Mutating a minibinder against a bacterial DUF2344 domain-containing protein

Target sequence: MVNQNLEVVFSKKDAMKFISHLDLLRLFQRAIRRAGLPIAYTCGFSPRPKISFKRALKLGVESDNEEVSFFINGWVKPEDFKVKFQQQLPEGIIINTVRII

Starting binder sequence: NPIIPDEEYPAIILRVVKNIIKKARELRVSKAYKKTLKLIRKFLRKKYEEAKDEKVRKLPAAKEIRKVVEDFFKEVQ

Computed backbone of the complex, before any changes:
Amino acid sequence: MVNQNLEVVFSKKDAMKFISHLDLLRLFQRAIRRAGLPIAYTCGFSPRPKISFKRALKLGVESDNEEVSFFINGWVKPEDFKVKFQQQLPEGIIINTVRII
Amino acid sequence: NPIIPDEEYPAIILRVVKNIIKKARELRVSKAYKKTLKLIRKFLRKKYEEAKDEKVRKLPAAKEIRKVVEDFFKEVQ
Repeated sequence: MVNQNLEVVFSKKDAMKFISHLDLLRLFQRAIRRAGLPIAYTCGFSPRPKISFKRALKLGVESDNEEVSFFINGWVKPEDFKVKFQQQLPEGIIINTVRII
Repeated sequence: NPIIPDEEYPAIILRVVKNIIKKARELRVSKAYKKTLKLIRKFLRKKYEEAKDEKVRKLPAAKEIRKVVEDFFKEVQ
């Protein structure tokens, strides 16, 4: 079975610099489902998309270098991930780069 | 960047709106956030208009978005 770990670097700008970690995670979880991307899910009674934050969000300031990882069950071209995922996000959250790690 | 309406999205946006309003109230005592408040008002106005869309306007979350944004704008007038 082929799996990918994608590192995503994103910006949070304007009013979204105040977004909480939990709300951002909820936005990402919804966005990945609506984008139809083959995200891997955790095991257990309440499976969740495998989305990992390596470090804490920079709260209250604009940032162009926030990081998050997505574990993909299969293979997705990074540019296709970027375009499809961005389409499901509100203004103020900008996907800058996607790379395989 | 298009936002696709659905029942889940207004509920998430409501939480975001409430938290941003709470933060805006905390920061208003400092004039250093004047540009940020302008951007917050622009964001809130957009979410208010989106919550009027016929496809979502009757959902409880969309009704609440409109209410909390209206209350905030009355407060700052």

Every structure and outcome here is a computed prediction, not a measurement.

Problem: Is predicted binding weaker or stronger with glutamate 8 to aspartate and arginine 15 to isoleucine, both in the binder's first helix?

Solution: Much weaker, so the starting design remains the incumbent, the best so far. Glu8 and Arg15 form salt bridges with target Arg33 and Asp23, respectively. Shortening one and removing the other's charge may break both, but the mutant cannot be placed reliably, and neither mutation is tested alone.

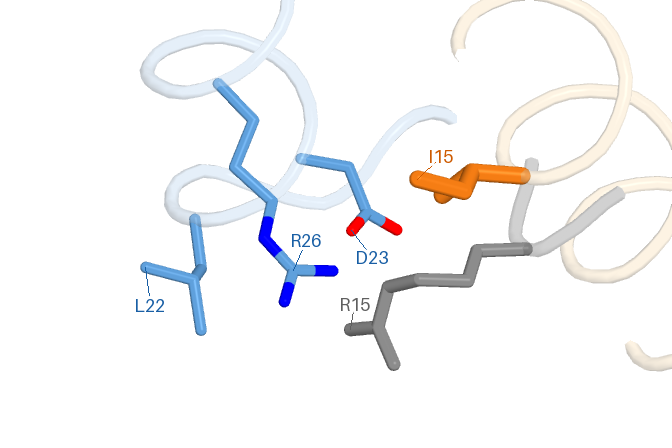
Arginine 15 (gray, old) to isoleucine (orange, new), with target Leu22, Asp23 and Arg26 in blue. Each close-up shows one of several predicted models, with close polar atoms joined by dashes; only those that persist from model to model count as bonds in the text.

Problem: How would you describe the impact of asparagine 1 to glutamine, in the binder's opening loop, with lysine 23 to tyrosine, in its first helix?

Solution: Negative, as predicted binding falls. Asn1 hydrogen-bonds to the backbone of target Gln86, whereas Gln1 finds no lasting partner. Tyr23 still meets target Phe18, but binder Leu27 and Thr36 lose target Phe18 and Lys17, respectively. Either mutation could be responsible.

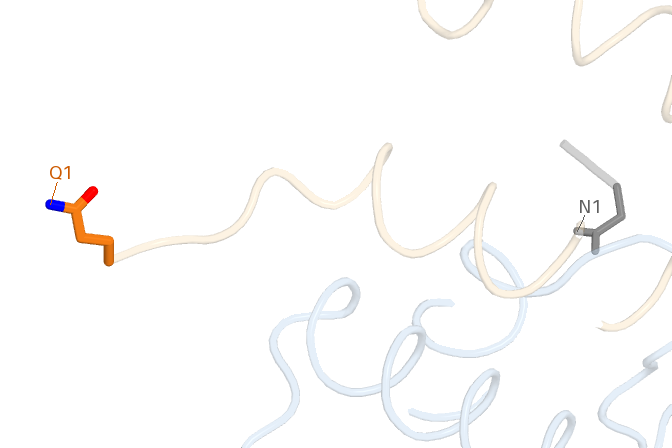
Asparagine 1 to glutamine, with the old binder overlaid on the new pose and no target residue near enough to draw.

Problem: True or false: with alanine 32 to asparagine, in a binder loop, the mutant is predicted to bind less tightly than the incumbent.

Solution: False; it is predicted to bind more tightly and becomes the incumbent. Neither side chain touches the target consistently, so contacts do not explain the gain.

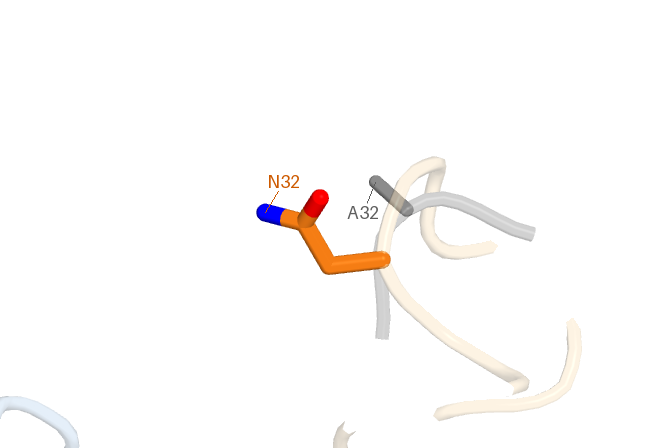
Alanine 32 to asparagine, with no target residue near enough to draw.

Problem: Does lysine 47 to phenylalanine, in the binder's second helix, disrupt association?

Solution: No, predicted association improves, and the mutation is kept. Lys47 only grazes target Pro90, and Phe47 has no stable partner, so the benefit may be indirect. The binder shifts: its Ile12 gains target Ile19 and Asp23, and its Asn19 hydrogen-bonds to the backbone of target Phe18, although its Glu8 loses a salt bridge.

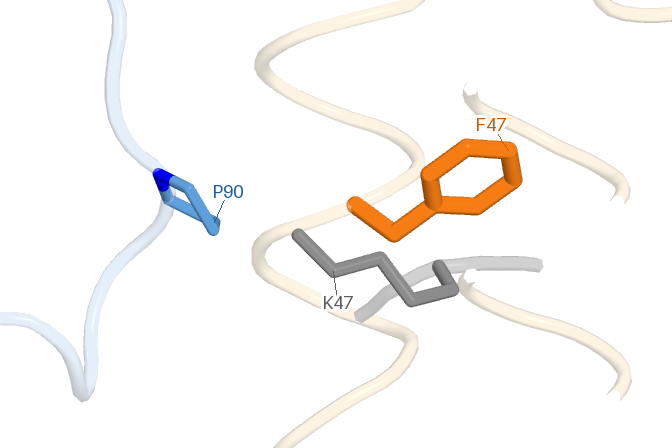
Lysine 47 to phenylalanine, with target Pro90.

Problem: Could tyrosine 9 to tryptophan, in the binder's first helix, boost affinity?

Solution: No, predicted affinity drops. Tyr9 rests against target Leu27 and Arg30, while Trp9 keeps only Arg30. The larger ring probably fits this helical surface less well.

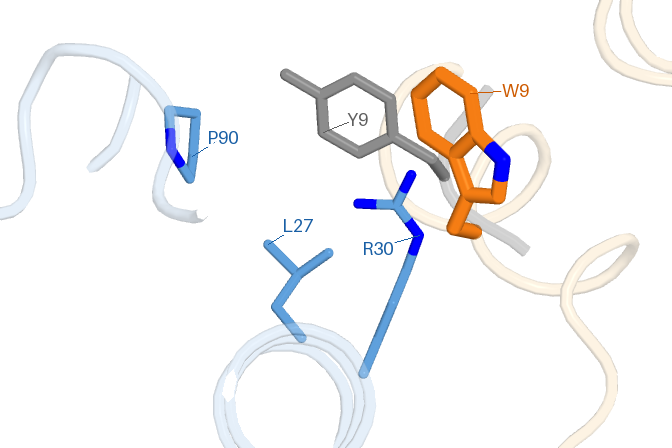
Tyrosine 9 to tryptophan, with target Leu27, Arg30 and Pro90.

Problem: Is binding weaker or stronger with isoleucine 12 to histidine, in the binder's first helix?

Solution: Much weaker, by prediction. Ile12 nestles among target Ile19, Asp23 and Arg26, and the mutant has no dependable docked arrangement. A polar ring seems a poor substitute for a compact hydrophobic side chain here.

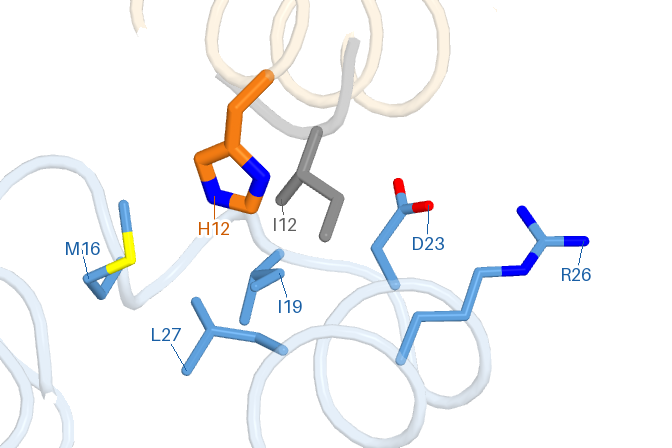
Isoleucine 12 to histidine, with target Ile19, Asp23, Arg26 and Leu27.

Problem: What is the impact of aspartate 6 to arginine, in the binder's opening loop?

Solution: Negative for predicted binding. Asp6 forms salt bridges with target Arg30 and Arg34. Arg6 holds neither, plausibly because like charges repel, and the binder shifts, trading contacts elsewhere.

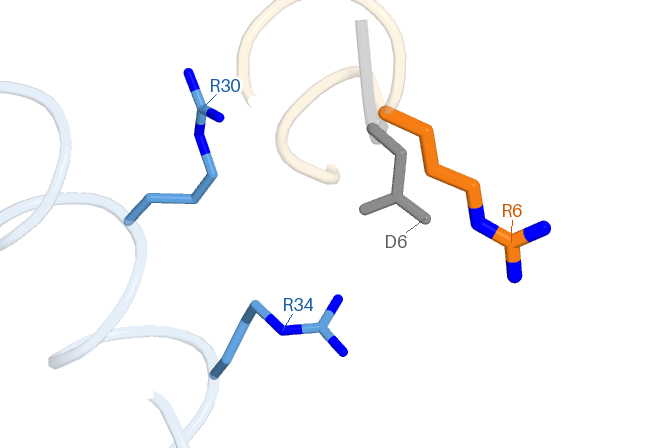
Aspartate 6 to arginine, with target Arg30 and Arg34.

Problem: True or false: valine 16 to phenylalanine, in the binder's first helix, with glutamate 50 to methionine, in its second, loosens binding.

Solution: True; predicted binding is far looser. Val16 touches target Phe18 and Ile19, and Phe16 adds Ala15 and Met16. However, the binder moves, losing its Asn19 hydrogen bond and some Ile12 packing. The ring may crowd the interface, though an effect of Met50 cannot be excluded, even if neither it nor Glu50 makes lasting contact.

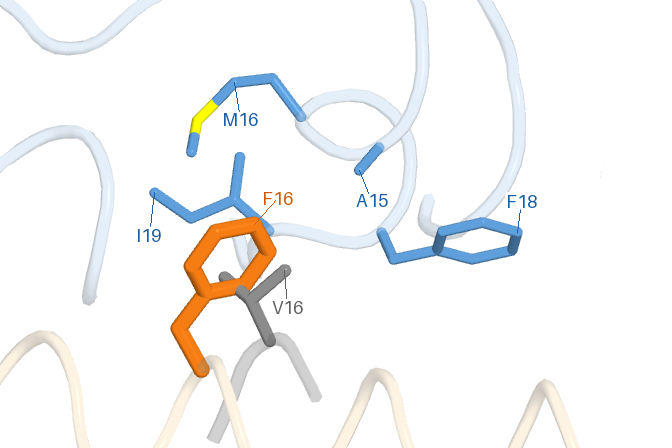
Valine 16 to phenylalanine, with target Ala15, Met16, Phe18 and Ile19.

Problem: Does isoleucine 12 to tyrosine, in the binder's first helix, disrupt association?

Solution: Yes, predicted association suffers severely. Packing against target Ile19, Asp23 and Arg26 gives way to an uncertain placement. Together with histidine, this suggests the site has little room for rings.

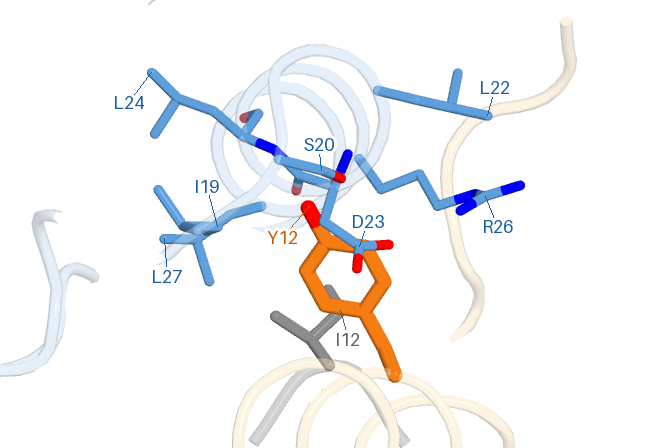
Isoleucine 12 to tyrosine, overlaid on the earlier design's pose, with target Ile19, Asp23, Arg26 and Leu27.

Problem: Could asparagine 19 to tyrosine, in the binder's first helix, boost binding?

Solution: No, it is expected to reduce binding. Tyr19 lies against target Phe18 and Leu59 but gives up the hydrogen bond from Asn19 to the Phe18 backbone, and binder Ile12 and Lys23 also lose packing. The added bulk apparently cannot replace that bond.

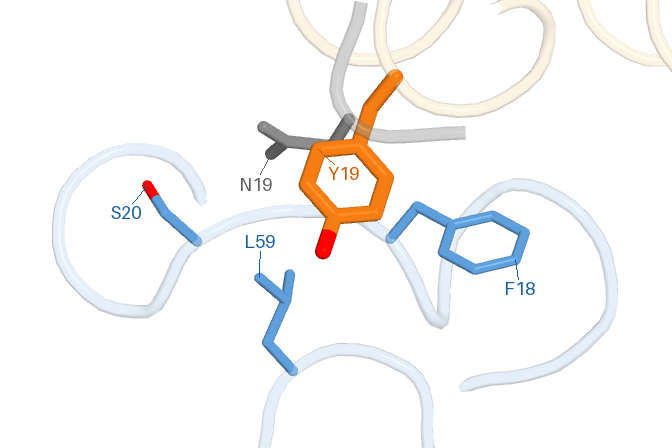
Asparagine 19 to tyrosine, with target Phe18, Ser20 and Leu59.

Problem: Is binding weaker or stronger with phenylalanine 43 to tryptophan, in the binder's second helix?

Solution: Stronger, by prediction, making this mutant the incumbent. Phe43 covers target Ala15 and Met16, whereas Trp43 spans Asp14, Ala15 and Phe18. As the binder resettles, its Leu39 loses contact, but its Asn19 reaches target Leu59, its Phe47 meets Ala15 and its Lys46 pairs with Glu91. The broader ring may seat the helix better.

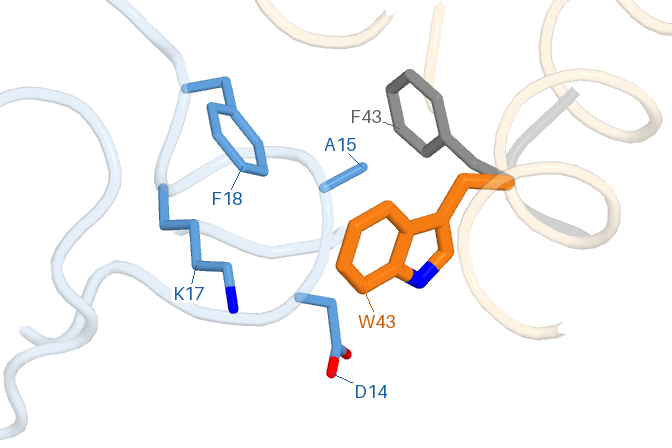
Phenylalanine 43 to tryptophan, with the old binder overlaid on the new pose, beside target Asp14, Ala15, Lys17 and Phe18.

Problem: How would you describe the impact of asparagine 19 to methionine, in the binder's first helix?

Solution: Strongly negative for predicted binding. Met19 touches target Phe18 and Leu59, but its side chain cannot donate the hydrogen bond to the Phe18 backbone, again the likely cost. The pose changes, pulling binder Trp43 off target Asp14 and Phe18, and binder Lys46 off Glu91.

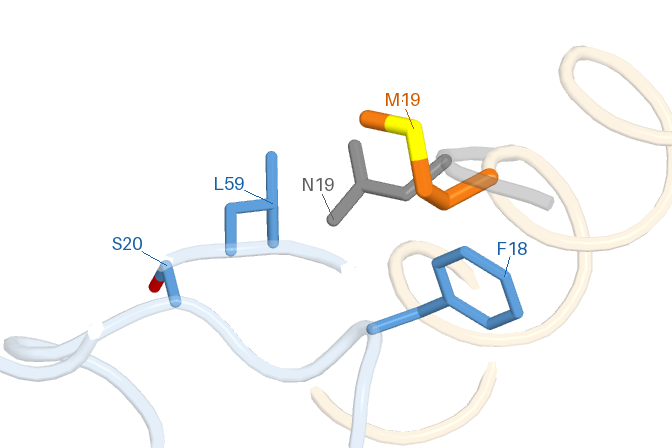
Asparagine 19 to methionine, with target Phe18, Ser20 and Leu59.

Problem: True or false: with isoleucine 4 to aspartate and valine 29 to glycine, both in binder loops, the mutant binds less tightly than the incumbent.

Solution: False; modelled binding is tighter, and both mutations carry forward. In the incumbent, Ile4 has no lasting partner, whereas Asp4 forms a salt bridge with target Arg34. Position 29 makes no consistent contact either way. The charge pair is a plausible cause, but no mutant isolates it.

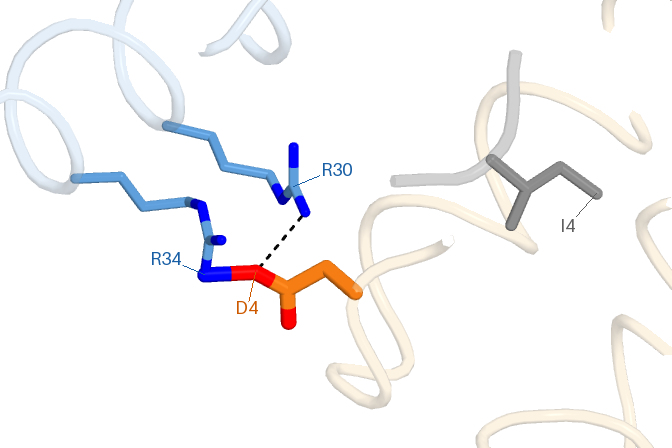
Isoleucine 4 to aspartate, with the old binder overlaid on the new pose, beside target Arg30 and Arg34.

Problem: Does tryptophan 43 to tyrosine, in the binder's second helix, disrupt association?

Solution: No, predicted association is about the same, and the incumbent keeps Trp43. Tyr43 also covers target Asp14, Ala15 and Phe18, although binder Ile20 loses Ala15. Either large ring with a polar group seems to suit this patch.

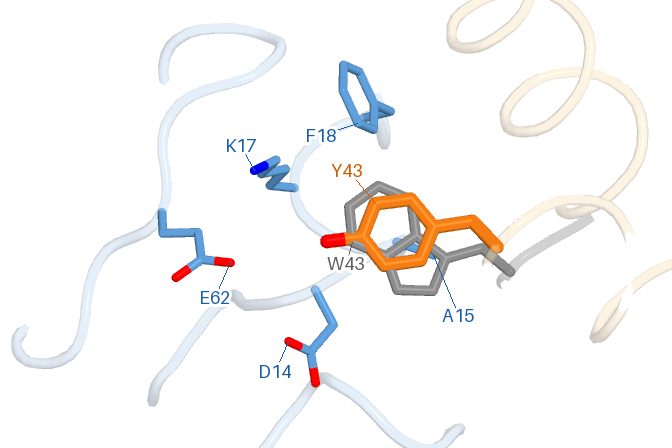
Tryptophan 43 to tyrosine, with target Asp14, Ala15, Lys17 and Phe18.

Problem: Could aspartate 6 to arginine, in the binder's opening loop, with tryptophan 43 to asparagine, in its second helix, boost affinity?

Solution: No, predicted affinity falls sharply. Arg6 gives up the salt bridge to target Arg30 and merely brushes Arg26. Asn43 retains target Ala15 but loses Asp14 and Phe18. The charge reversal is already unfavorable alone, and the lost ring probably adds to the cost.

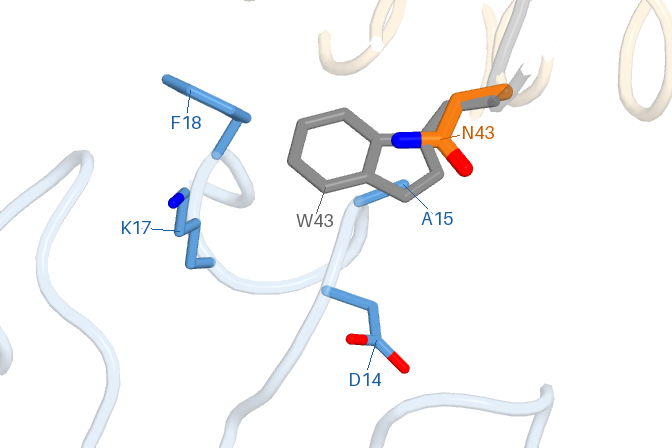
Tryptophan 43 to asparagine, with target Asp14, Ala15, Lys17 and Phe18.

Problem: Is binding weaker or stronger with aspartate 6 to valine, in the binder's opening loop, and asparagine 19 to isoleucine, in its first helix?

Solution: Weaker, by prediction. Val6 only skims target Arg30 and Arg34, losing the salt bridge to Arg30. Ile19 touches target Phe18 and Leu59 without the backbone hydrogen bond. Both polar losses may contribute, in unknown shares.

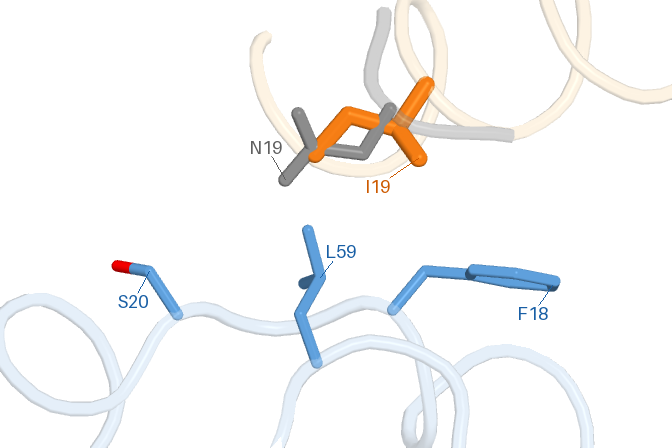
Asparagine 19 to isoleucine, with target Phe18, Ser20 and Leu59.

The best design overall combines isoleucine 4 to aspartate, valine 29 to glycine, alanine 32 to asparagine, phenylalanine 43 to tryptophan and lysine 47 to phenylalanine. It is predicted to bind far better than the start, with a confidently modelled interface.

Final binder sequence: NPIDPDEEYPAIILRVVKNIIKKARELRGSKNYKKTLKLIRKWLRKFYEEAKDEKVRKLPAAKEIRKVVEDFFKEVQ

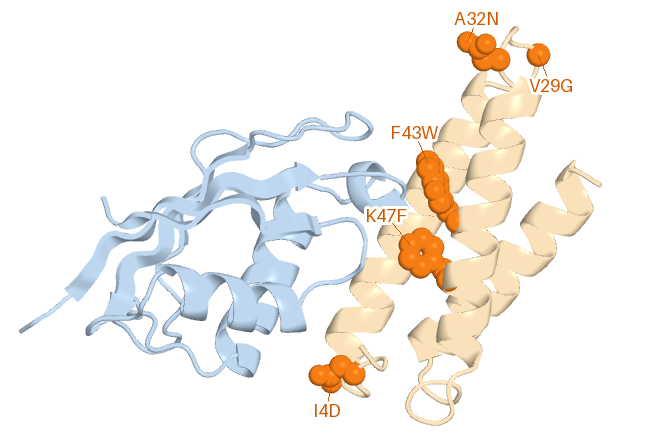
The final complex, with the target pale blue, the binder pale orange and side chains that differ from the start as orange spheres.

Against this target, the predictions favor an acidic opening loop, with binder Asp4 and Asp6 facing target Arg34 and Arg30. Along the first helix, they favor Tyr9 against target Leu27 and Arg30, and compact hydrophobic side chains at positions 12 and 16 around target Ile19. Binder Arg15 pairs with target Asp23, and binder Asn19 hydrogen-bonds to the backbone of target Phe18, whose other neighbors include binder Ile20 and Lys23. On the second helix, they favor tryptophan or tyrosine at 43 and phenylalanine at 47 around target Ala15, with binder Lys46 pairing with target Glu91. Asparagine at 32 also helps, for reasons the contacts do not reveal.

The predictions disfavor a positive charge at binder position 6, tryptophan at 9, rings at 12 and trading the hydrogen bond at 19 for bulk. Isoleucine at 15, phenylalanine at 16 and asparagine at 43 also look unfavorable, though that evidence comes only from paired mutations.